Researcher: The target is an ATP-binding protein from Kineosporia, possibly one domain of it: MKDIPSRIPRHPHGLWTLADLAELAPVREQLGGLCRREPPVVLPPDSPVMAEPRRRVELVCTELVGNALRHGRPPVRVELASTATHWLITVQDAAPQEHPVLGSPVAEQIGGRGLAIVLALSSQAGWYVEGPSKTVWAEIPDLPPEELLRRLKLSSA

The starting design is a 65-residue minibinder: GEFRREFEKVLAFAPTPAAREAGIRKFERVLRENPGARERADRDKRFRANVLLDVLLDIFEVDSQ

Backbone model:
Amino acid sequence: MKDIPSRIPRHPHGLWTLADLAELAPVREQLGGLCRREPPVVLPPDSPVMAEPRRRVELVCTELVGNALRHGRPPVRVELASTATHWLITVQDAAPQEHPVLGSPVAEQIGGRGLAIVLALSSQAGWYVEGPSKTVWAEIPDLPPEELLRRLKLSSA
Amino acid sequence: GEFRREFEKVLAFAPTPAAREAGIRKFERVLRENPGARERADRDKRFRANVLLDVLLDIFEVDSQ
């Protein structure tokens, strides 16, 4: 259990409440649309343009919200906020006794691969309980693809 | 080489045949859009990482629709 670091002011961008998985795709799209970071670098024509910060934030959103809807208790509340260097996603549900088992190899093999991806894409992540609710959170910085694959042990260097 | 080994590891993350196929289709699109990509992926770590991450993200997005 780990609280969100509170020392840096965060700019709120949106708050969504979901009751079921059917609402996830529209919320993900809206949340991604708020992640407007345009790189100043022009990529070579033969370079794949991929792994955008928006796409990383959308994937983390999908995994955290999907987990809360499948394994937690609605209503599920999602907030997107930012600092100068990170996006913060918080996902709250009404299941304070059901918290993620971070870093478990068995959970990753059986269906917990989404949590491994969240941890690889995040500079920090954690969860806490407040009264009848649990909040899971992730800070998503701009990381180069090499670092992400290294965290997943998919790159030899 | 390095790309083939790492690509096989990425495909192993796929929880279903549909997710695995999505990853393969993504790489095939990369090849169509980027001539010489297979050879470059073996010798250029940054290019390889971009391709592999894009494949991995497609694999995990298959259940988000």

How does it sit?

Modeller: The structures and binding effects here are all computed, and none should be taken as a measurement. Binder helix 4 makes most of the contacts. Its L53, L57 and F60 lie against a largely nonpolar surface that includes the target's P145, L59 and I117, while its D54, D58 and E61 form salt bridges with target R55. Binder helix 1 rests along the target's C-terminal tail, L154 to S156. This is our first working design.

Researcher: What does L53->E/L57->Q do?

Modeller: The modelled interface deteriorates, so the start stays. Binder L53 sits against target A51 and P145, and L57 against target R55 and L59. The variant cannot be placed reliably, but polar groups are probably a poor exchange for leucines on this surface.

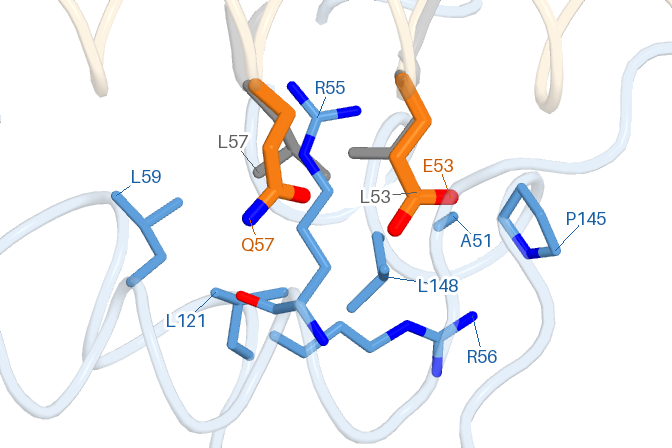
L53->E/L57->Q laid onto the earlier pose near target A51, R55, L59 and P145, with old side chains gray, new ones orange and target residues blue. Each close-up shows one of several predicted models, with close polar atoms joined by dashes; only those that persist from model to model count as bonds in the text.

Researcher: And F47->N/D58->Q?

Modeller: That is expected to be a weaker binder and is set aside. It removes the ring lying on target S47 and P48 and a charge paired with target R55. Either loss could matter, and the new pose is too uncertain to interpret.

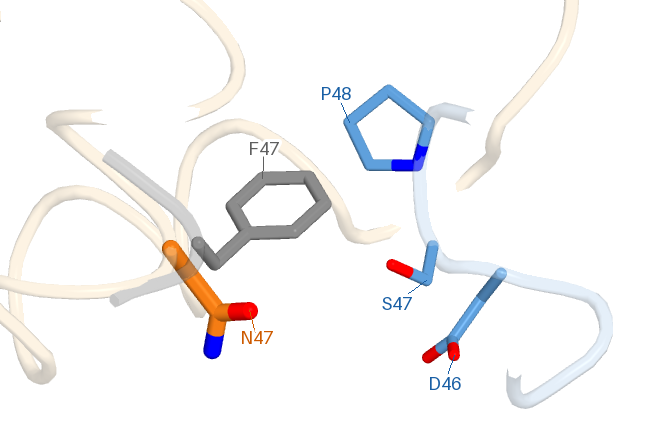
F47->N laid onto the earlier pose beside target D46, S47 and P48.

Researcher: What about R46->S, in helix 4?

Modeller: The modelled interface improves greatly, and this becomes the working design. The arginine only grazes target E146, and the serine just brushes target V49 and E146. Binder R40 even loses its salt bridge to target D46, so the contacts don't explain the gain.

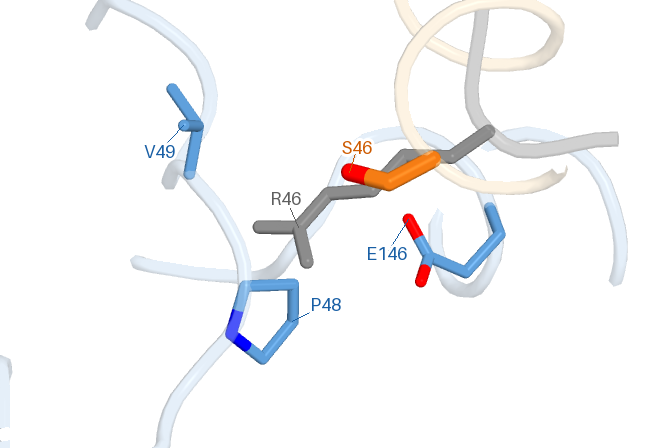
R46->S with target P48, V49 and E146.

Researcher: How does E6->L/S64->N compare with that?

Modeller: The pair is predicted to be harmful and is dropped. Leucine touches target S155 as the glutamate does. Asparagine keeps the serine's hydrogen bond to target E63 and adds packing there and on T62. Binder F13 loses a backbone hydrogen bond to target R113, but neither substitution can be singled out.

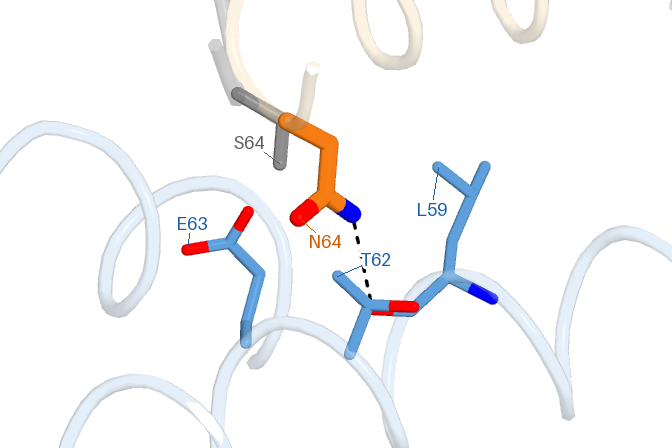
S64->N with target L59, T62 and E63.

Researcher: Next is P15->E/K45->E.

Modeller: This is expected to be a much stronger binder, and both substitutions carry forward. In the binder's loop, E15 keeps the proline's contact with target R113 and adds a salt bridge. In helix 4, K45 has no lasting contact, whereas E45 lies against target E146 and pairs with R150. Matching acids to these arginines probably outweighs binder L53 losing touch with target L148.

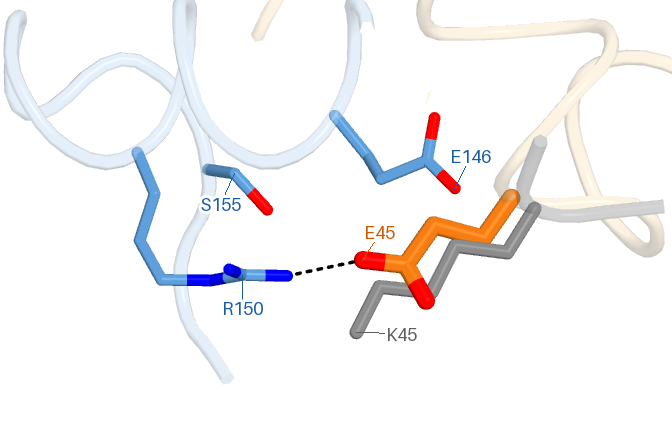
K45->E with target E146, R150 and S155.

Researcher: What happens with S46->T/L53->E?

Modeller: The modelled interface deteriorates sharply, leaving no dependable pose, and the working design stands. Binder S46 hardly reaches target E146, while L53 rests on target P145. Burying a charge there is the likelier problem, although L53->E again comes with another substitution.

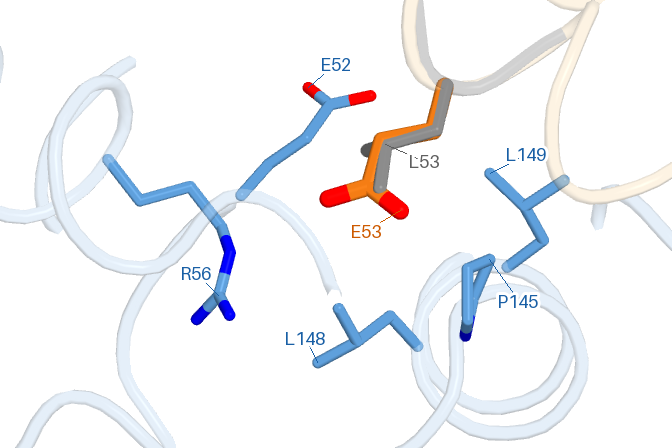
L53->E laid onto the earlier pose near target R56, P145, L148 and L149.

Researcher: And F60->Y, which adds a hydroxyl?

Modeller: It is predicted to be very harmful, so phenylalanine stays. F60 nestles among target L59, I117, A120 and L121. Tyrosine keeps L59 and I117, touches G114 and hydrogen-bonds to target E63, but leaves A120 and L121. Helix 1 also loses contacts with target L152 and L154. The hydroxyl seems to draw the ring out of its hydrophobic seat, at a cost the hydrogen bond doesn't repay.

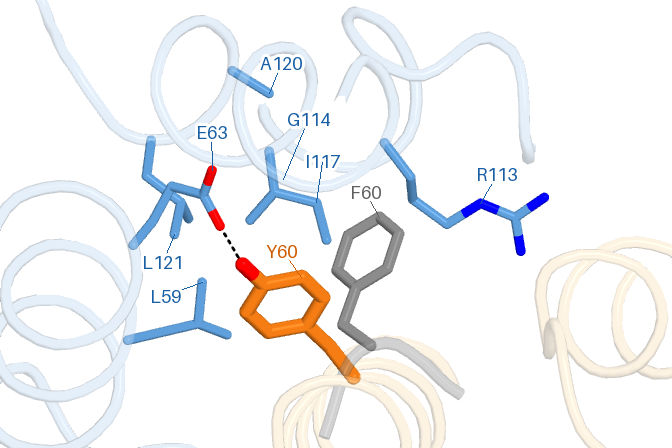
F60->Y with target L59, E63, G114, I117, A120 and L121.

Researcher: What does E45->N do?

Modeller: It gives what is expected to be a far weaker binder, so E45 remains. Neutral asparagine gives up target E146 and the R150 salt bridge, settling against P145 and L149. The binder shifts, and its F13 moves from target L152 and L154 to R113 and I117. This lone substitution suggests that negative charge here helps hold the pose.

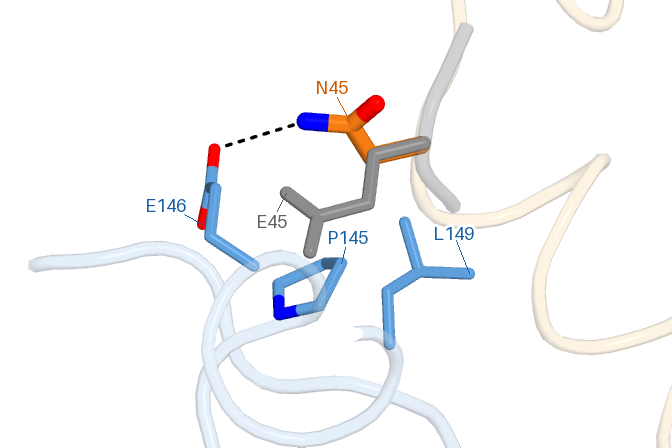
E45->N, with the old binder laid onto the new pose, near target P145, E146 and L149.

Researcher: How about N50->E/D63->L?

Modeller: The modelled interface improves, making this the working design. Binder position 50 touches target P145 either way. At binder position 63, leucine gives up the aspartate's salt bridge to target R113 but still lies against it. Arginine's nonpolar stem may suit leucine, with binder E15 already meeting the charge, though the credit cannot be divided.

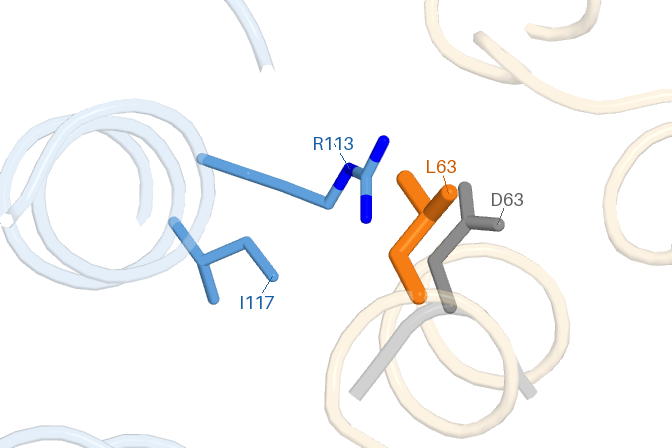
D63->L with target R113 and I117.

Researcher: What comes of E6->R/D54->E?

Modeller: The step is predicted to be strongly harmful and is not kept. Like E6, R6 touches target L154, and it adds a hydrogen bond to its backbone and contacts with S155 and S156. E54 preserves the salt bridge to target R55. These contacts don't account for the decline.

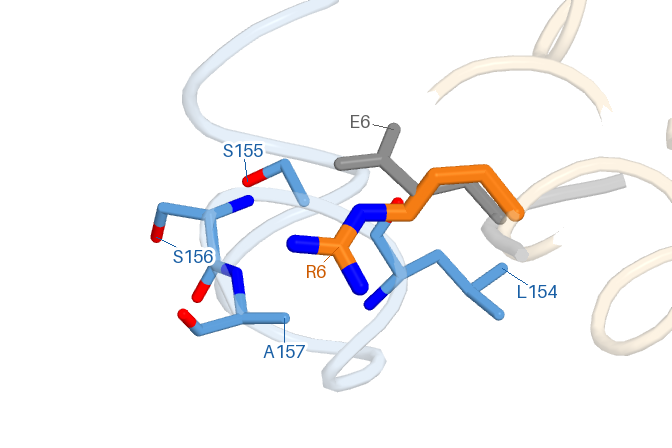
E6->R with target L154, S155, S156 and A157.

Researcher: And D54->T/L57->M?

Modeller: A much weaker binder is expected, so both originals stay. Threonine reduces the salt bridge with target R55 to a hydrogen bond. Methionine keeps the leucine's contacts with target R55 and R56 and also reaches L59 and L121. The lost charge may be responsible, or the greater flexibility of methionine.

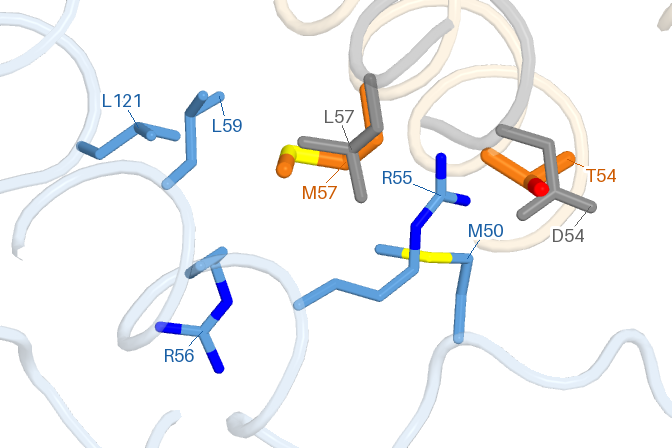
D54->T/L57->M with target R55, R56, L59 and L121.

Researcher: What if two starting residues return, with E15->P/L63->D?

Modeller: The modelled interface deteriorates badly, and the reversal is discarded. Proline touches target R113 but cannot form the glutamate's salt bridge. Aspartate leaves R113 and only skims target I110, so neither position now pairs with the arginine, a plausible cause. Binder E45 also slips off target E146.

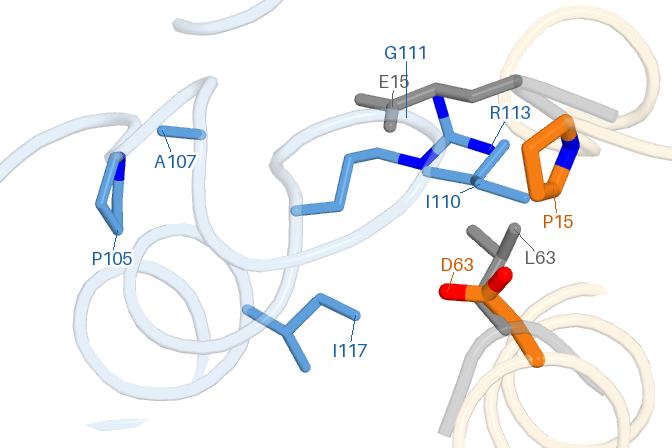
E15->P/L63->D with target I110, R113 and I117.

Researcher: What about E2->D/L56->P?

Modeller: That is predicted to be severely harmful and goes no further. Binder E2 has no persistent contact, and L56 only brushes target L149 and L152. No trustworthy pose emerges, but proline lacks the backbone hydrogen a helix needs and probably disrupts helix 4.

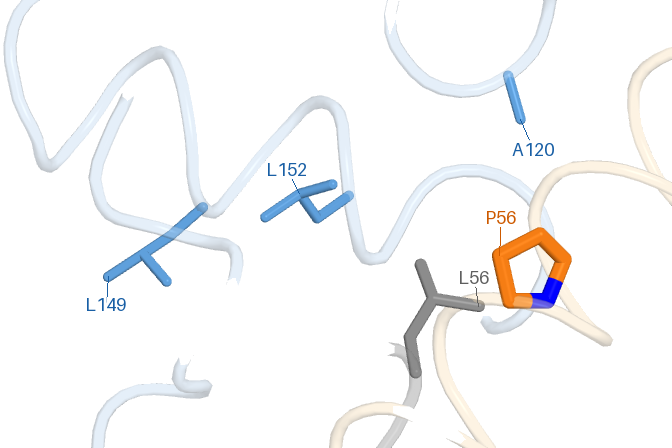
L56->P with target A120, L149 and L152.

Researcher: And E2->I alone?

Modeller: It is predicted to be harmless, with no clear benefit, so the working design keeps E2. Isoleucine grazes target S156, where glutamate has no steady partner. Binder E6 gains contact with target S155 and a hydrogen bond to the S156 backbone, apparently to little effect.

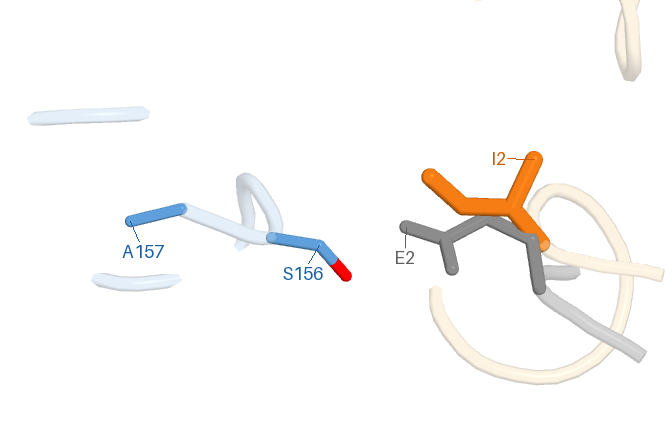
E2->I with target S156 and A157.

Researcher: How does E45->D/L63->I fare?

Modeller: The modelled interface is about as good as before, and the pair is not adopted. The shorter aspartate loses the bridge to target R150 and scarcely reaches E146. Isoleucine keeps target R113 and adds I117, while binder E2 and E6 gain hydrogen bonds to target S156. Gains may offset losses, or a negative charge at 45 may suffice without a direct bridge.

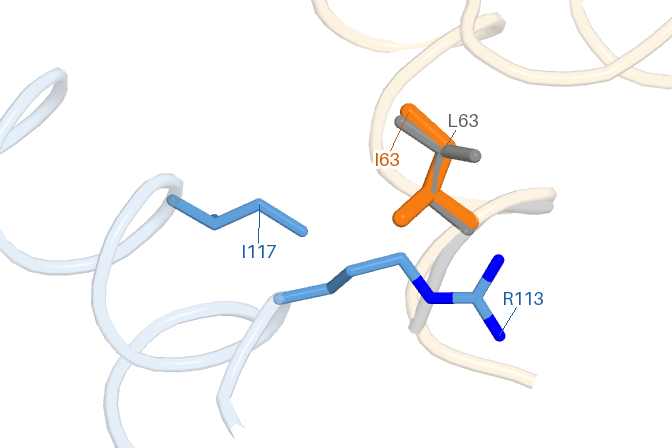
L63->I with target R113 and I117.

Researcher: What about E2->I/E6->L?

Modeller: This is expected to be a stronger binder and becomes the working design. Binder I2 now rests on target S156, and L6 extends the glutamate's contact with target L154 to S155. Since E2->I alone changes little, the gain probably needs L6, perhaps as part of a shared nonpolar face. The earlier decline with E6->L may reflect its partner, S64->N, or the different background.

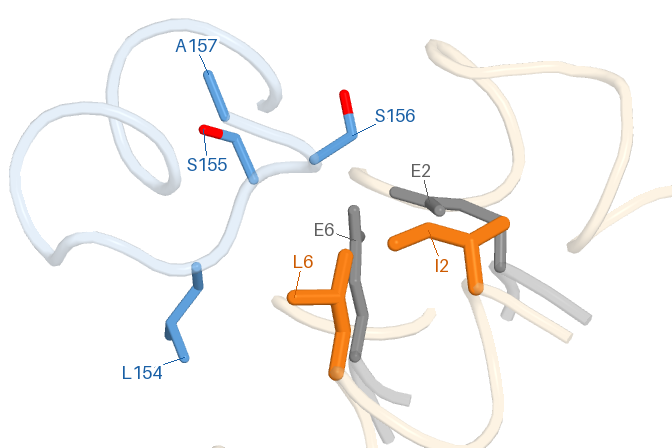
E2->I/E6->L with target L154, S155, S156 and A157.

Researcher: And E45->R/L56->E?

Modeller: The modelled interface deteriorates so far that the pose is unreliable, and neither is kept. Arginine replaces the acid paired with target R150, inviting repulsion. Glutamate replaces a leucine that lightly touches target L152 and may also support the binder's fold. Either could be costly.

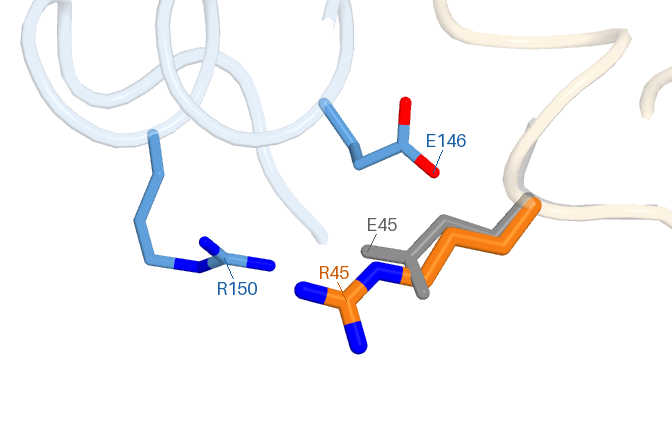
E45->R laid onto the earlier pose beside target E146 and R150.

Researcher: What does L57->Q/D58->Q do?

Modeller: It is predicted to be highly harmful, so the working design holds. Binder L57 lies against target R55, R56 and L121, and D58 pairs with R55. The variant has no credible placement, plausibly because glutamines supply neither the hydrophobic surface nor the charge.

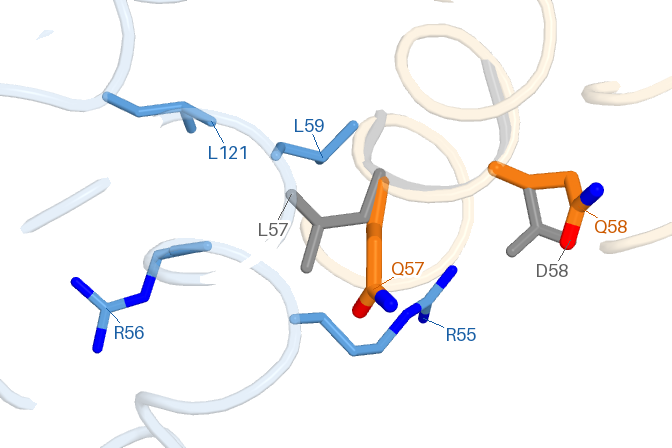
L57->Q/D58->Q laid onto the earlier pose near target R55, R56, L59 and L121.

Researcher: Which design is best overall?

Modeller: The one carrying E2->I/E6->L/P15->E/K45->E/R46->S/N50->E/D63->L: GIFRRLFEKVLAFAETPAAREAGIRKFERVLRENPGARERADRDESFRAEVLLDVLLDIFEVLSQ

It is expected to be a much stronger binder than the start, and its modelled interface is confident.

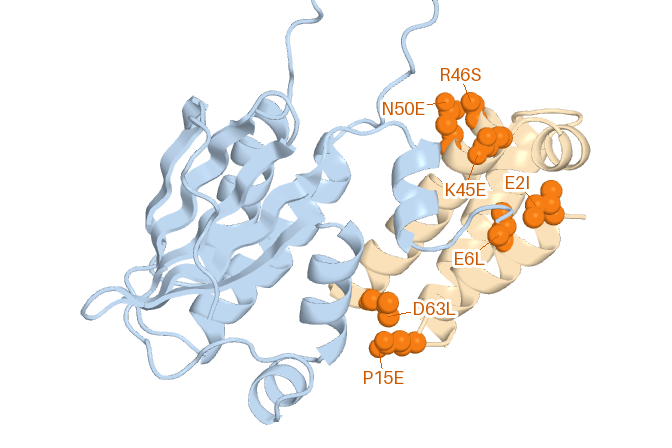
The whole final complex, with the target pale blue, the binder pale orange and side chains that differ from the start as orange spheres.

Researcher: So what does this target want from a binder?

Modeller: The predictions favor an intact helix 4 with a hydrophobic centre: L53 on target P145, L57 against target R55, R56 and L121, and F60 among target L59, I117, A120 and L121. Around it, they favor acids facing the target's arginines: E15 at R113, E45 at R150, and D54, D58 and E61 at R55. Serine is preferred to arginine at binder position 46, and leucine or isoleucine suits position 63, beside target R113. Along the target's tail, nonpolar I2 and L6 join V10 and F13.

They argue most directly against tyrosine at 60 and asparagine at 45. Paired substitutions also caution against polar residues at 53 and 57, neutralizing 54 or 58, positive charge at 6 or 45, and proline within helix 4. Extra contacts alone do not reliably improve the predicted binding.